Interviewer: How does a small helical binder cover a surface of exposed aromatic and aliphatic side chains while accommodating the charges scattered among them? The target is a phage terminase large subunit N-terminal domain-containing protein from a marine metagenome.

Its sequence is: MKTYKQFLYENFPRQLLEASLWDYMYKKNKAIFYRGQSSSGKGMGIGMLGLGIYLTWSESMAQSFAKKQSRGVVQTFKVKRGLKMADNTSNDFAKAMANLGRKPWEWSHSKEFSGFLTGELKQMGYDGAYSDNPAEGIVIFDKKNAKEIK

The starting binder is: SEERRQQLAVKFAAAFIIEQIEKDPEIRRIFEGEIGKQKKNGIDPDGFMRFLKEIVRKFPDNLFFIAAADIFRDMNDEARRHLIELLIKFLESQ

The two are predicted to dock like this:
Amino acid sequence: MKTYKQFLYENFPRQLLEASLWDYMYKKNKAIFYRGQSSSGKGMGIGMLGLGIYLTWSESMAQSFAKKQSRGVVQTFKVKRGLKMADNTSNDFAKAMANLGRKPWEWSHSKEFSGFLTGELKQMGYDGAYSDNPAEGIVIFDKKNAKEIK
Amino acid sequence: SEERRQQLAVKFAAAFIIEQIEKDPEIRRIFEGEIGKQKKNGIDPDGFMRFLKEIVRKFPDNLFFIAAADIFRDMNDEARRHLIELLIKFLESQ
Repeated sequence: MKTYKQFLYENFPRQLLEASLWDYMYKKNKAIFYRGQSSSGKGMGIGMLGLGIYLTWSESMAQSFAKKQSRGVVQTFKVKRGLKMADNTSNDFAKAMANLGRKPWEWSHSKEFSGFLTGELKQMGYDGAYSDNPAEGIVIFDKKNAKEIK
Repeated sequence: SEERRQQLAVKFAAAFIIEQIEKDPEIRRIFEGEIGKQKKNGIDPDGFMRFLKEIVRKFPDNLFFIAAADIFRDMNDEARRHLIELLIKFLESQ
């Protein structure tokens, strides 16, 4: 029985298999991204991609997140062109995680450790991080690179 | 290019859907039902769009289905048909 990854390798050229969801969605969305958040939540997010502004490329997904919040809202952001984004499966991301010396669940629940991850990735030149898993989203490390437009 | 963008849409939507089919036998059975209709009656992209909307309604917390439905909605007709053909091919290979 073939795994879905093996099926994809057999049915798509390497160029398409290697394309990042970030690059695809940035162009498709014309730099527009969304956040579903409680109306009282204004700060930087803590999570498995680091410390920063957590966004999704899908308005529908942001609406789903907002519905789970007390007085939830969907915010719209324009993300600066040309950002260097770390794939959470990349060697650089793995090196940053190894430097934490902690297990993933410890840093995803701690501002200190999420901030350390962001610091490591920023020293490598990254402006954010992303995952091909839509539930994990993307993060922009610096507020100046993602401006709310509502 | 637009052609490349449509090919990427097919790849990402296929990946999201197929991963869910592999993880959950109930999801697999539901998709087998619709894909069986597509195979027997001919490919019907509008019908598949309605099916994906129903999937999202039935599983409202599954972000993979929300993502796939959003991507499929924005596909041109050729890309939509390509995705359905890939799903037929995948389910037949199982």

Designer: The binder lays its first, fourth and fifth helices against that surface, mixing nonpolar packing with hydrogen bonds and salt bridges. All structures and binding outcomes here are predictions, not measurements.

Interviewer: What does F16L do in the first helix?

Designer: Predicted binding is reduced. Leucine still meets target P134, as phenylalanine does, but binder A67 loses its contact with that proline. A flat ring may support the packing here better than a smaller, branched side chain.

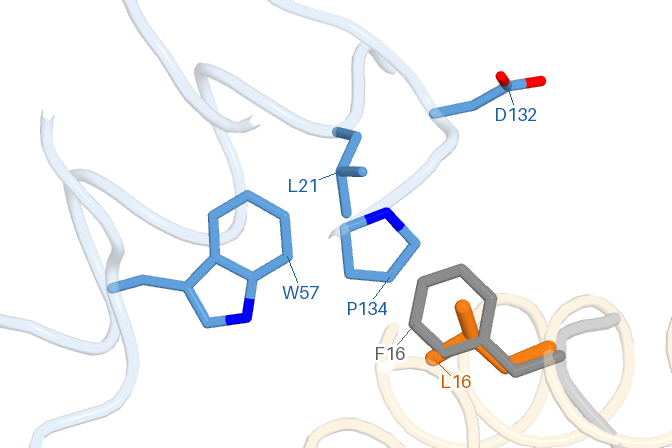
F16L near target L21, W57 and P134, with the old side chain gray, the new one orange and target residues blue. Here and below, any dashes link polar atoms that lie close in one sampled model; the text goes by what most predictions agree on, which may be fewer bonds.

Interviewer: And K11H, in the same helix?

Designer: It scores below the starting design. Lysine lies against target F12 and L16 and hydrogen-bonds to the L16 backbone. Histidine keeps F12 and picks up L17, which apparently does not make up for losing both interactions with L16.

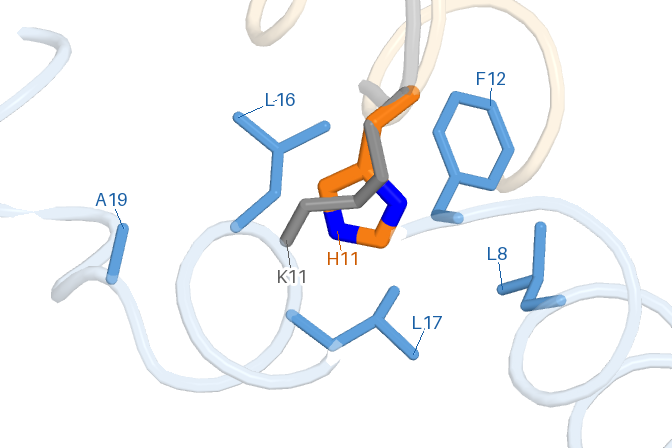
K11H beside target F12, L16 and L17.

Interviewer: What about R4Y+L63N?

Designer: Predicted binding is improved, and this becomes the working design. Tyrosine keeps arginine's contact with target L16, plausibly offering it a better nonpolar face. In the fourth helix, asparagine retains target M61 and A135 and adds P134. Binder F16 also reaches target L21. Neither edit can take the credit alone.

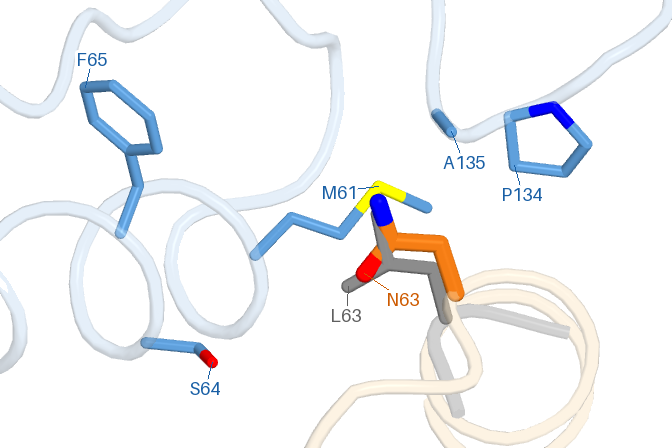
L63N among target M61, P134 and A135.

Interviewer: How does the neighboring edit F64L fare?

Designer: It is predicted to be tolerated, though it is not kept. Leucine holds target P134 but lets go of N133, while binder N63 loses P134 and binder I71 loses target M25. Those contacts seem dispensable here.

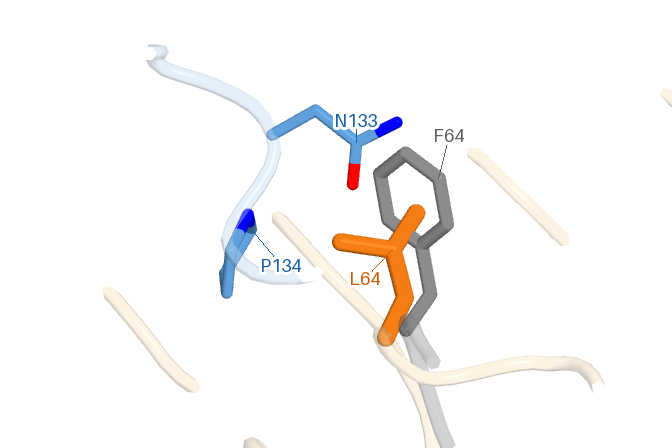
F64L next to target N133 and P134.

Interviewer: What happens with F12W+E19K+R73S?

Designer: Predicted binding is unchanged, so the working design stays. Tryptophan covers target L21 and Y24 as phenylalanine does. Lysine stays against target Y4 without glutamate's hydrogen bond, and serine gives up only a glancing touch on target S60. The larger ring finds no additional partner.

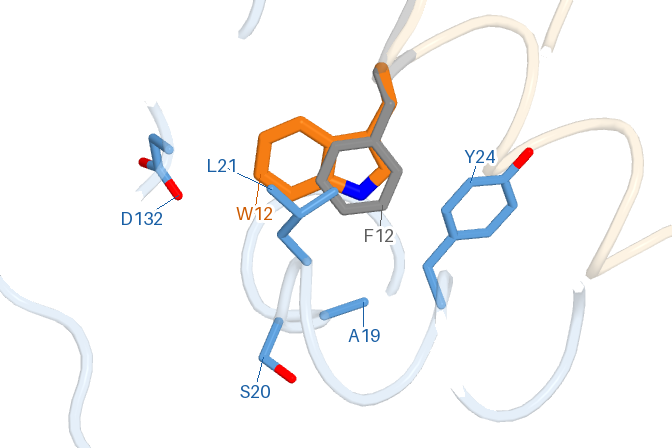
F12W facing target L21 and Y24.

Interviewer: And I71T, in the fourth helix?

Designer: That is predicted to impair binding. Isoleucine rests on target M25, whereas threonine only grazes target Y24. A shorter, more polar side chain probably covers this hydrophobic patch less well.

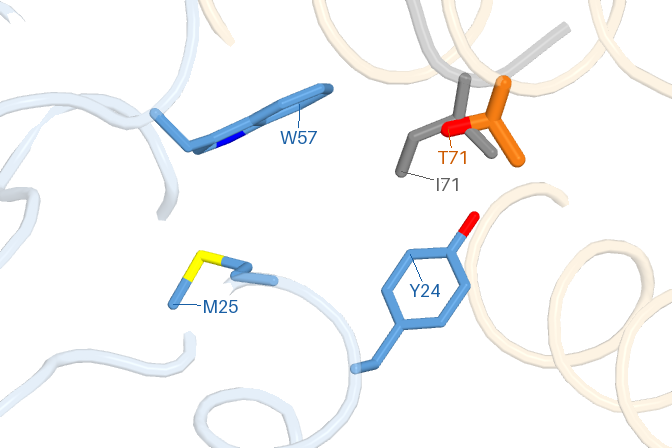
I71T near target Y24, M25 and W57.

Interviewer: What comes of A67V+F90Y?

Designer: The pair scores level with the working design and is not adopted. Valine keeps target P134, and tyrosine in the fifth helix keeps target F7. Binder I71 shifts from target M25 to K28. There seems to be room for the added methyls and hydroxyl, without evident gain.

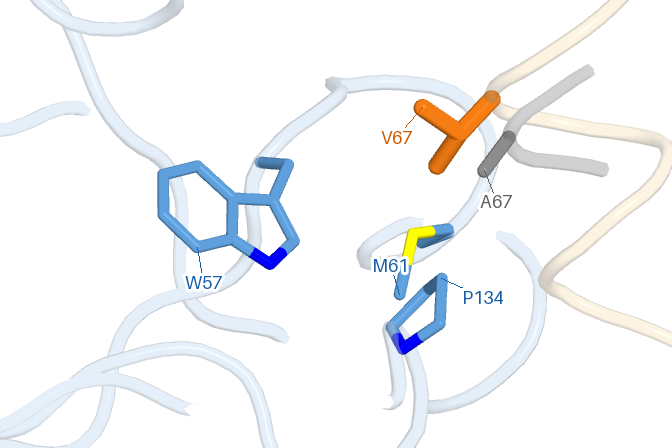
A67V beside target W57, M61 and P134.

Interviewer: What does I18L do in the first helix?

Designer: It outperforms the working design in silico and is carried forward. Both isomers contact target Y4 and F7, but with leucine present, binder F90 also reaches target Y4. Moving the branch away from the backbone may let these rings pack more snugly, and leucine generally suits a helix better.

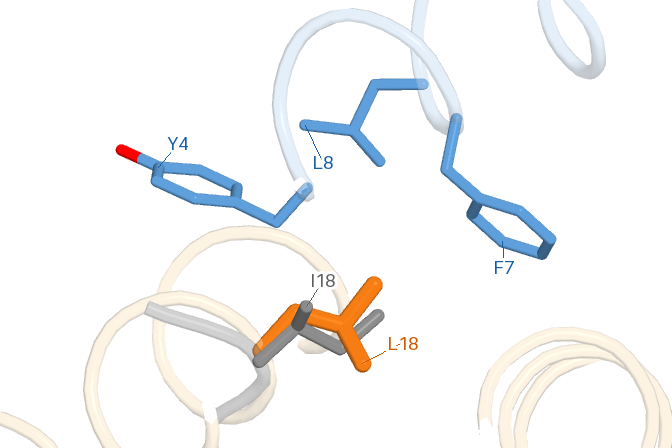
I18L against target Y4, F7 and L8.

Interviewer: And next door, E19L?

Designer: Predicted binding is unchanged, so glutamate stays. Leucine lies against target Y4 but cannot hydrogen-bond to it, and binder F16 loses target L21. The hydrogen bond appears optional, at least when nonpolar contact remains.

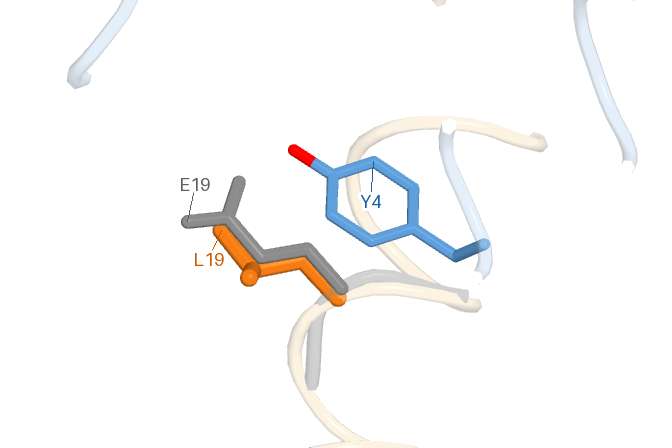
E19L alongside target Y4.

Interviewer: How about E22L+H82W?

Designer: The variant scores below the working design. Leucine retains target Y4 but loses T3 and glutamate's hydrogen bond to the Y4 backbone. In the fifth helix, tryptophan settles on target F12, which histidine only brushes. Binder Q94 trades a hydrogen bond to the target K2 backbone for contact with M1. The lost bonds may outweigh the new packing, though the edits are not separated.

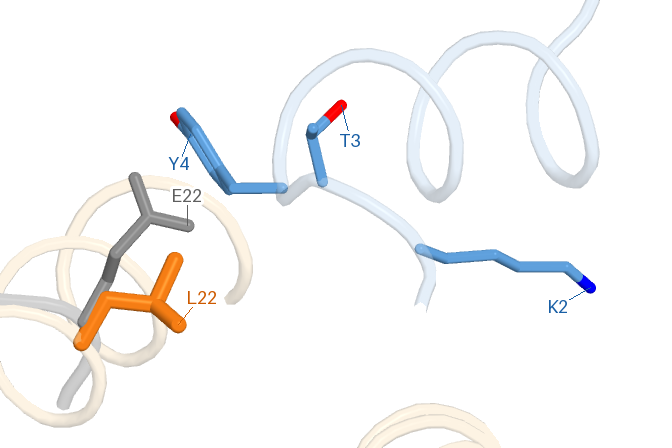
E22L by target K2, T3 and Y4.

Interviewer: What is the result of Y4R+L18V+E19K?

Designer: Together they are predicted to be damaging. Arginine only skims target Q15 and L16, where tyrosine sits firmly. Valine keeps target Y4 but loses F7, and the binder's K89 and F90 lose target F7 and Y4, respectively. Lysine exchanges the hydrogen bond to target Y4 for a salt bridge with D132, which apparently cannot offset the thinner packing.

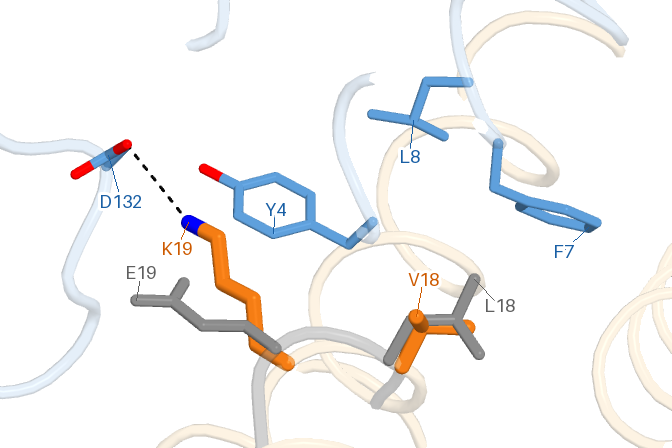
L18V and E19K near target Y4, F7 and D132.

Interviewer: Back at binder position 11, what does K11Y do?

Designer: It is predicted to be tolerated, leaving the working design as it is. Tyrosine gives up the hydrogen bond to the target L16 backbone but spreads across target L8, F12, L16 and L17. Binder L8 loses target A19. Broader coverage may repay the lost bond in a way the smaller histidine cannot.

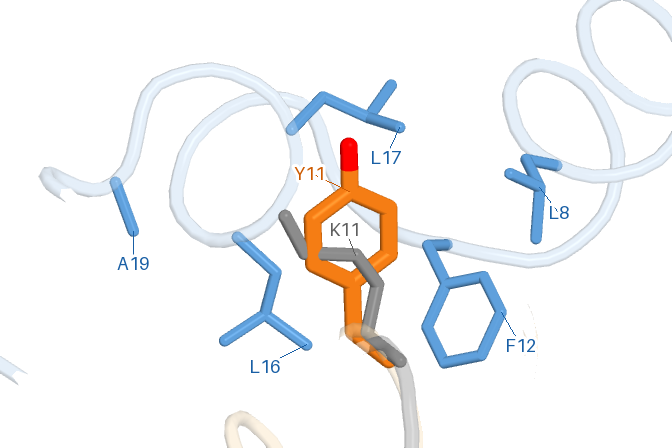
K11Y among target L8, F12, L16 and L17.

Interviewer: And the combination K11Y+A15K+A67V?

Designer: This is predicted to be advantageous, and all three edits enter the working design. Tyrosine makes the same broad contacts, and valine keeps target P134 while losing W57. In the first helix, where A15 hardly reaches the target, lysine lays its chain on target L8 and forms a salt bridge with D132. The binder's F12, I66 and D74 also gain target A19, S60 and K28, respectively. Since the other edits appear in neutral variants, A15K is a plausible driver, but it is never tested alone.

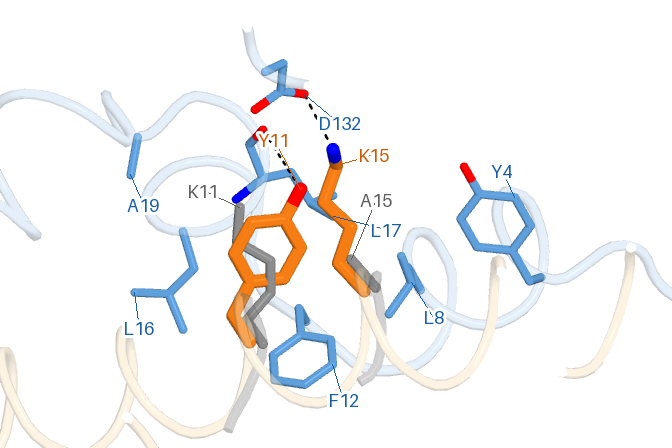
K11Y and A15K with target L8, F12, L16, L17 and D132.

Interviewer: Where does F16L+L86F land?

Designer: It underperforms in silico. Leucine at 16 keeps target P134 but loses L21. In the fifth helix, phenylalanine adds target L8 to the existing F7, N11 and F12 contacts. Meanwhile, binder L18 slips from target F7 to L8, binder E22 loses T3, and binder Q94 loses its hydrogen bond. F16L is unfavorable by itself earlier, so L86F need not be responsible.

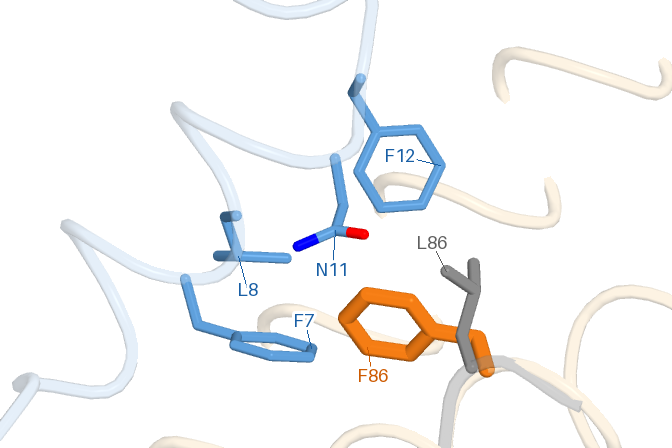
L86F facing target F7, L8, N11 and F12.

Interviewer: What about F12Y+E19Y+E22M?

Designer: Predicted binding is reduced. Tyrosine at 12 keeps target L21 and Y24, loses packing against A19, and hydrogen-bonds to the A19 and L21 backbones. The new residues at 19 and 22 both touch target Y4 but lose their hydrogen bonds to it, and methionine also loses T3. The binder's I66 and D74 lose packing against target S60 and K28. Replacing E22 is again a suspect, though not an isolated cause.

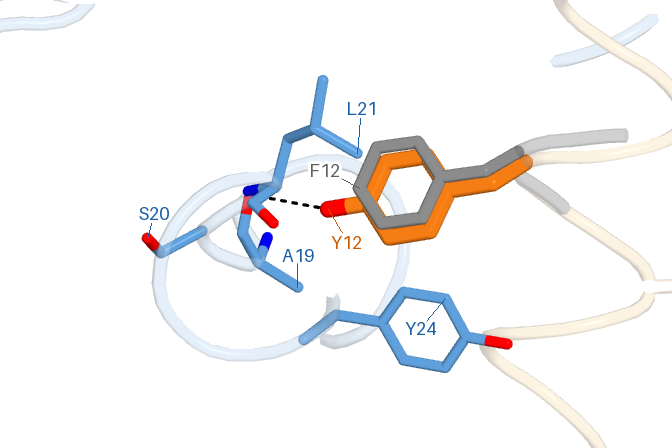
F12Y near target A19, L21 and Y24.

Interviewer: And Y4H on the binder?

Designer: Predicted binding is unchanged, and tyrosine stays. Histidine keeps target Q15 but not L16, suggesting that a smaller ring suffices here.

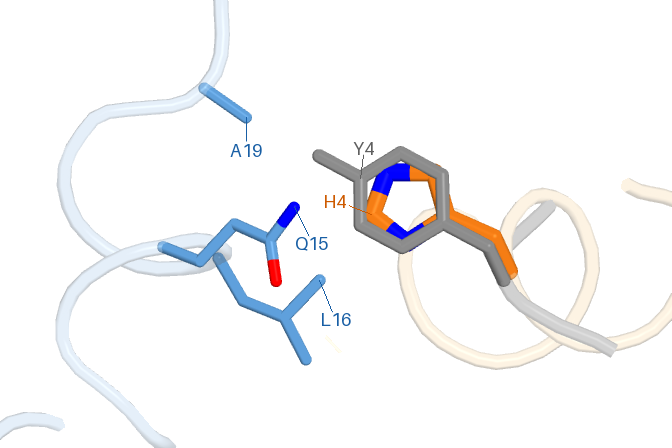
Y4H beside target Q15 and L16.

Interviewer: Which design comes out best overall?

Designer: The one carrying R4Y+K11Y+A15K+I18L+L63N+A67V. It scores far above the start, with a confidently predicted interface.

Its sequence is: SEEYRQQLAVYFAAKFILEQIEKDPEIRRIFEGEIGKQKKNGIDPDGFMRFLKEIVRKFPDNNFFIVAADIFRDMNDEARRHLIELLIKFLESQ

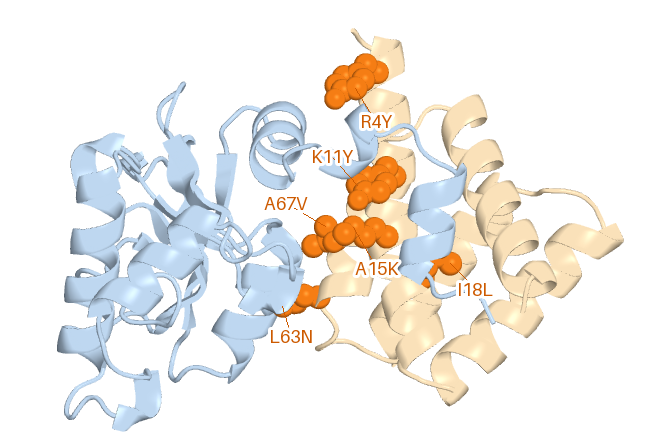
The final complex, with the target pale blue, the binder pale orange and side chains that differ from the start as orange spheres.

Interviewer: What does this target want from a binder?

Designer: The predictions favor well-fitted hydrophobic packing with a few polar anchors. On the binder's first helix, that means a ring at 4 near target Q15, aromatics at 11 and 12 over the stretch from target L8 to Y24, phenylalanine at 16 by target P134, and leucine at 18 against target Y4 and F7. Binder L86 and F90 also cover target F7, and position 71 favors isoleucine over threonine.

The best design pairs binder K15 with target D132, binder D61 with target K68, and binder D74 with target K28, though none of these bridges is tested alone. Glutamate at 22 looks worth keeping for its hydrogen bond to the target backbone, while binder positions 19, 64 and 67 appear more forgiving.

The predictions argue against leucine at 16, histidine at 11 and threonine at 71, and less firmly against valine at 18 or nonpolar residues at 22. A new contact seems to offer little when its price is the packing or hydrogen bonding already in place.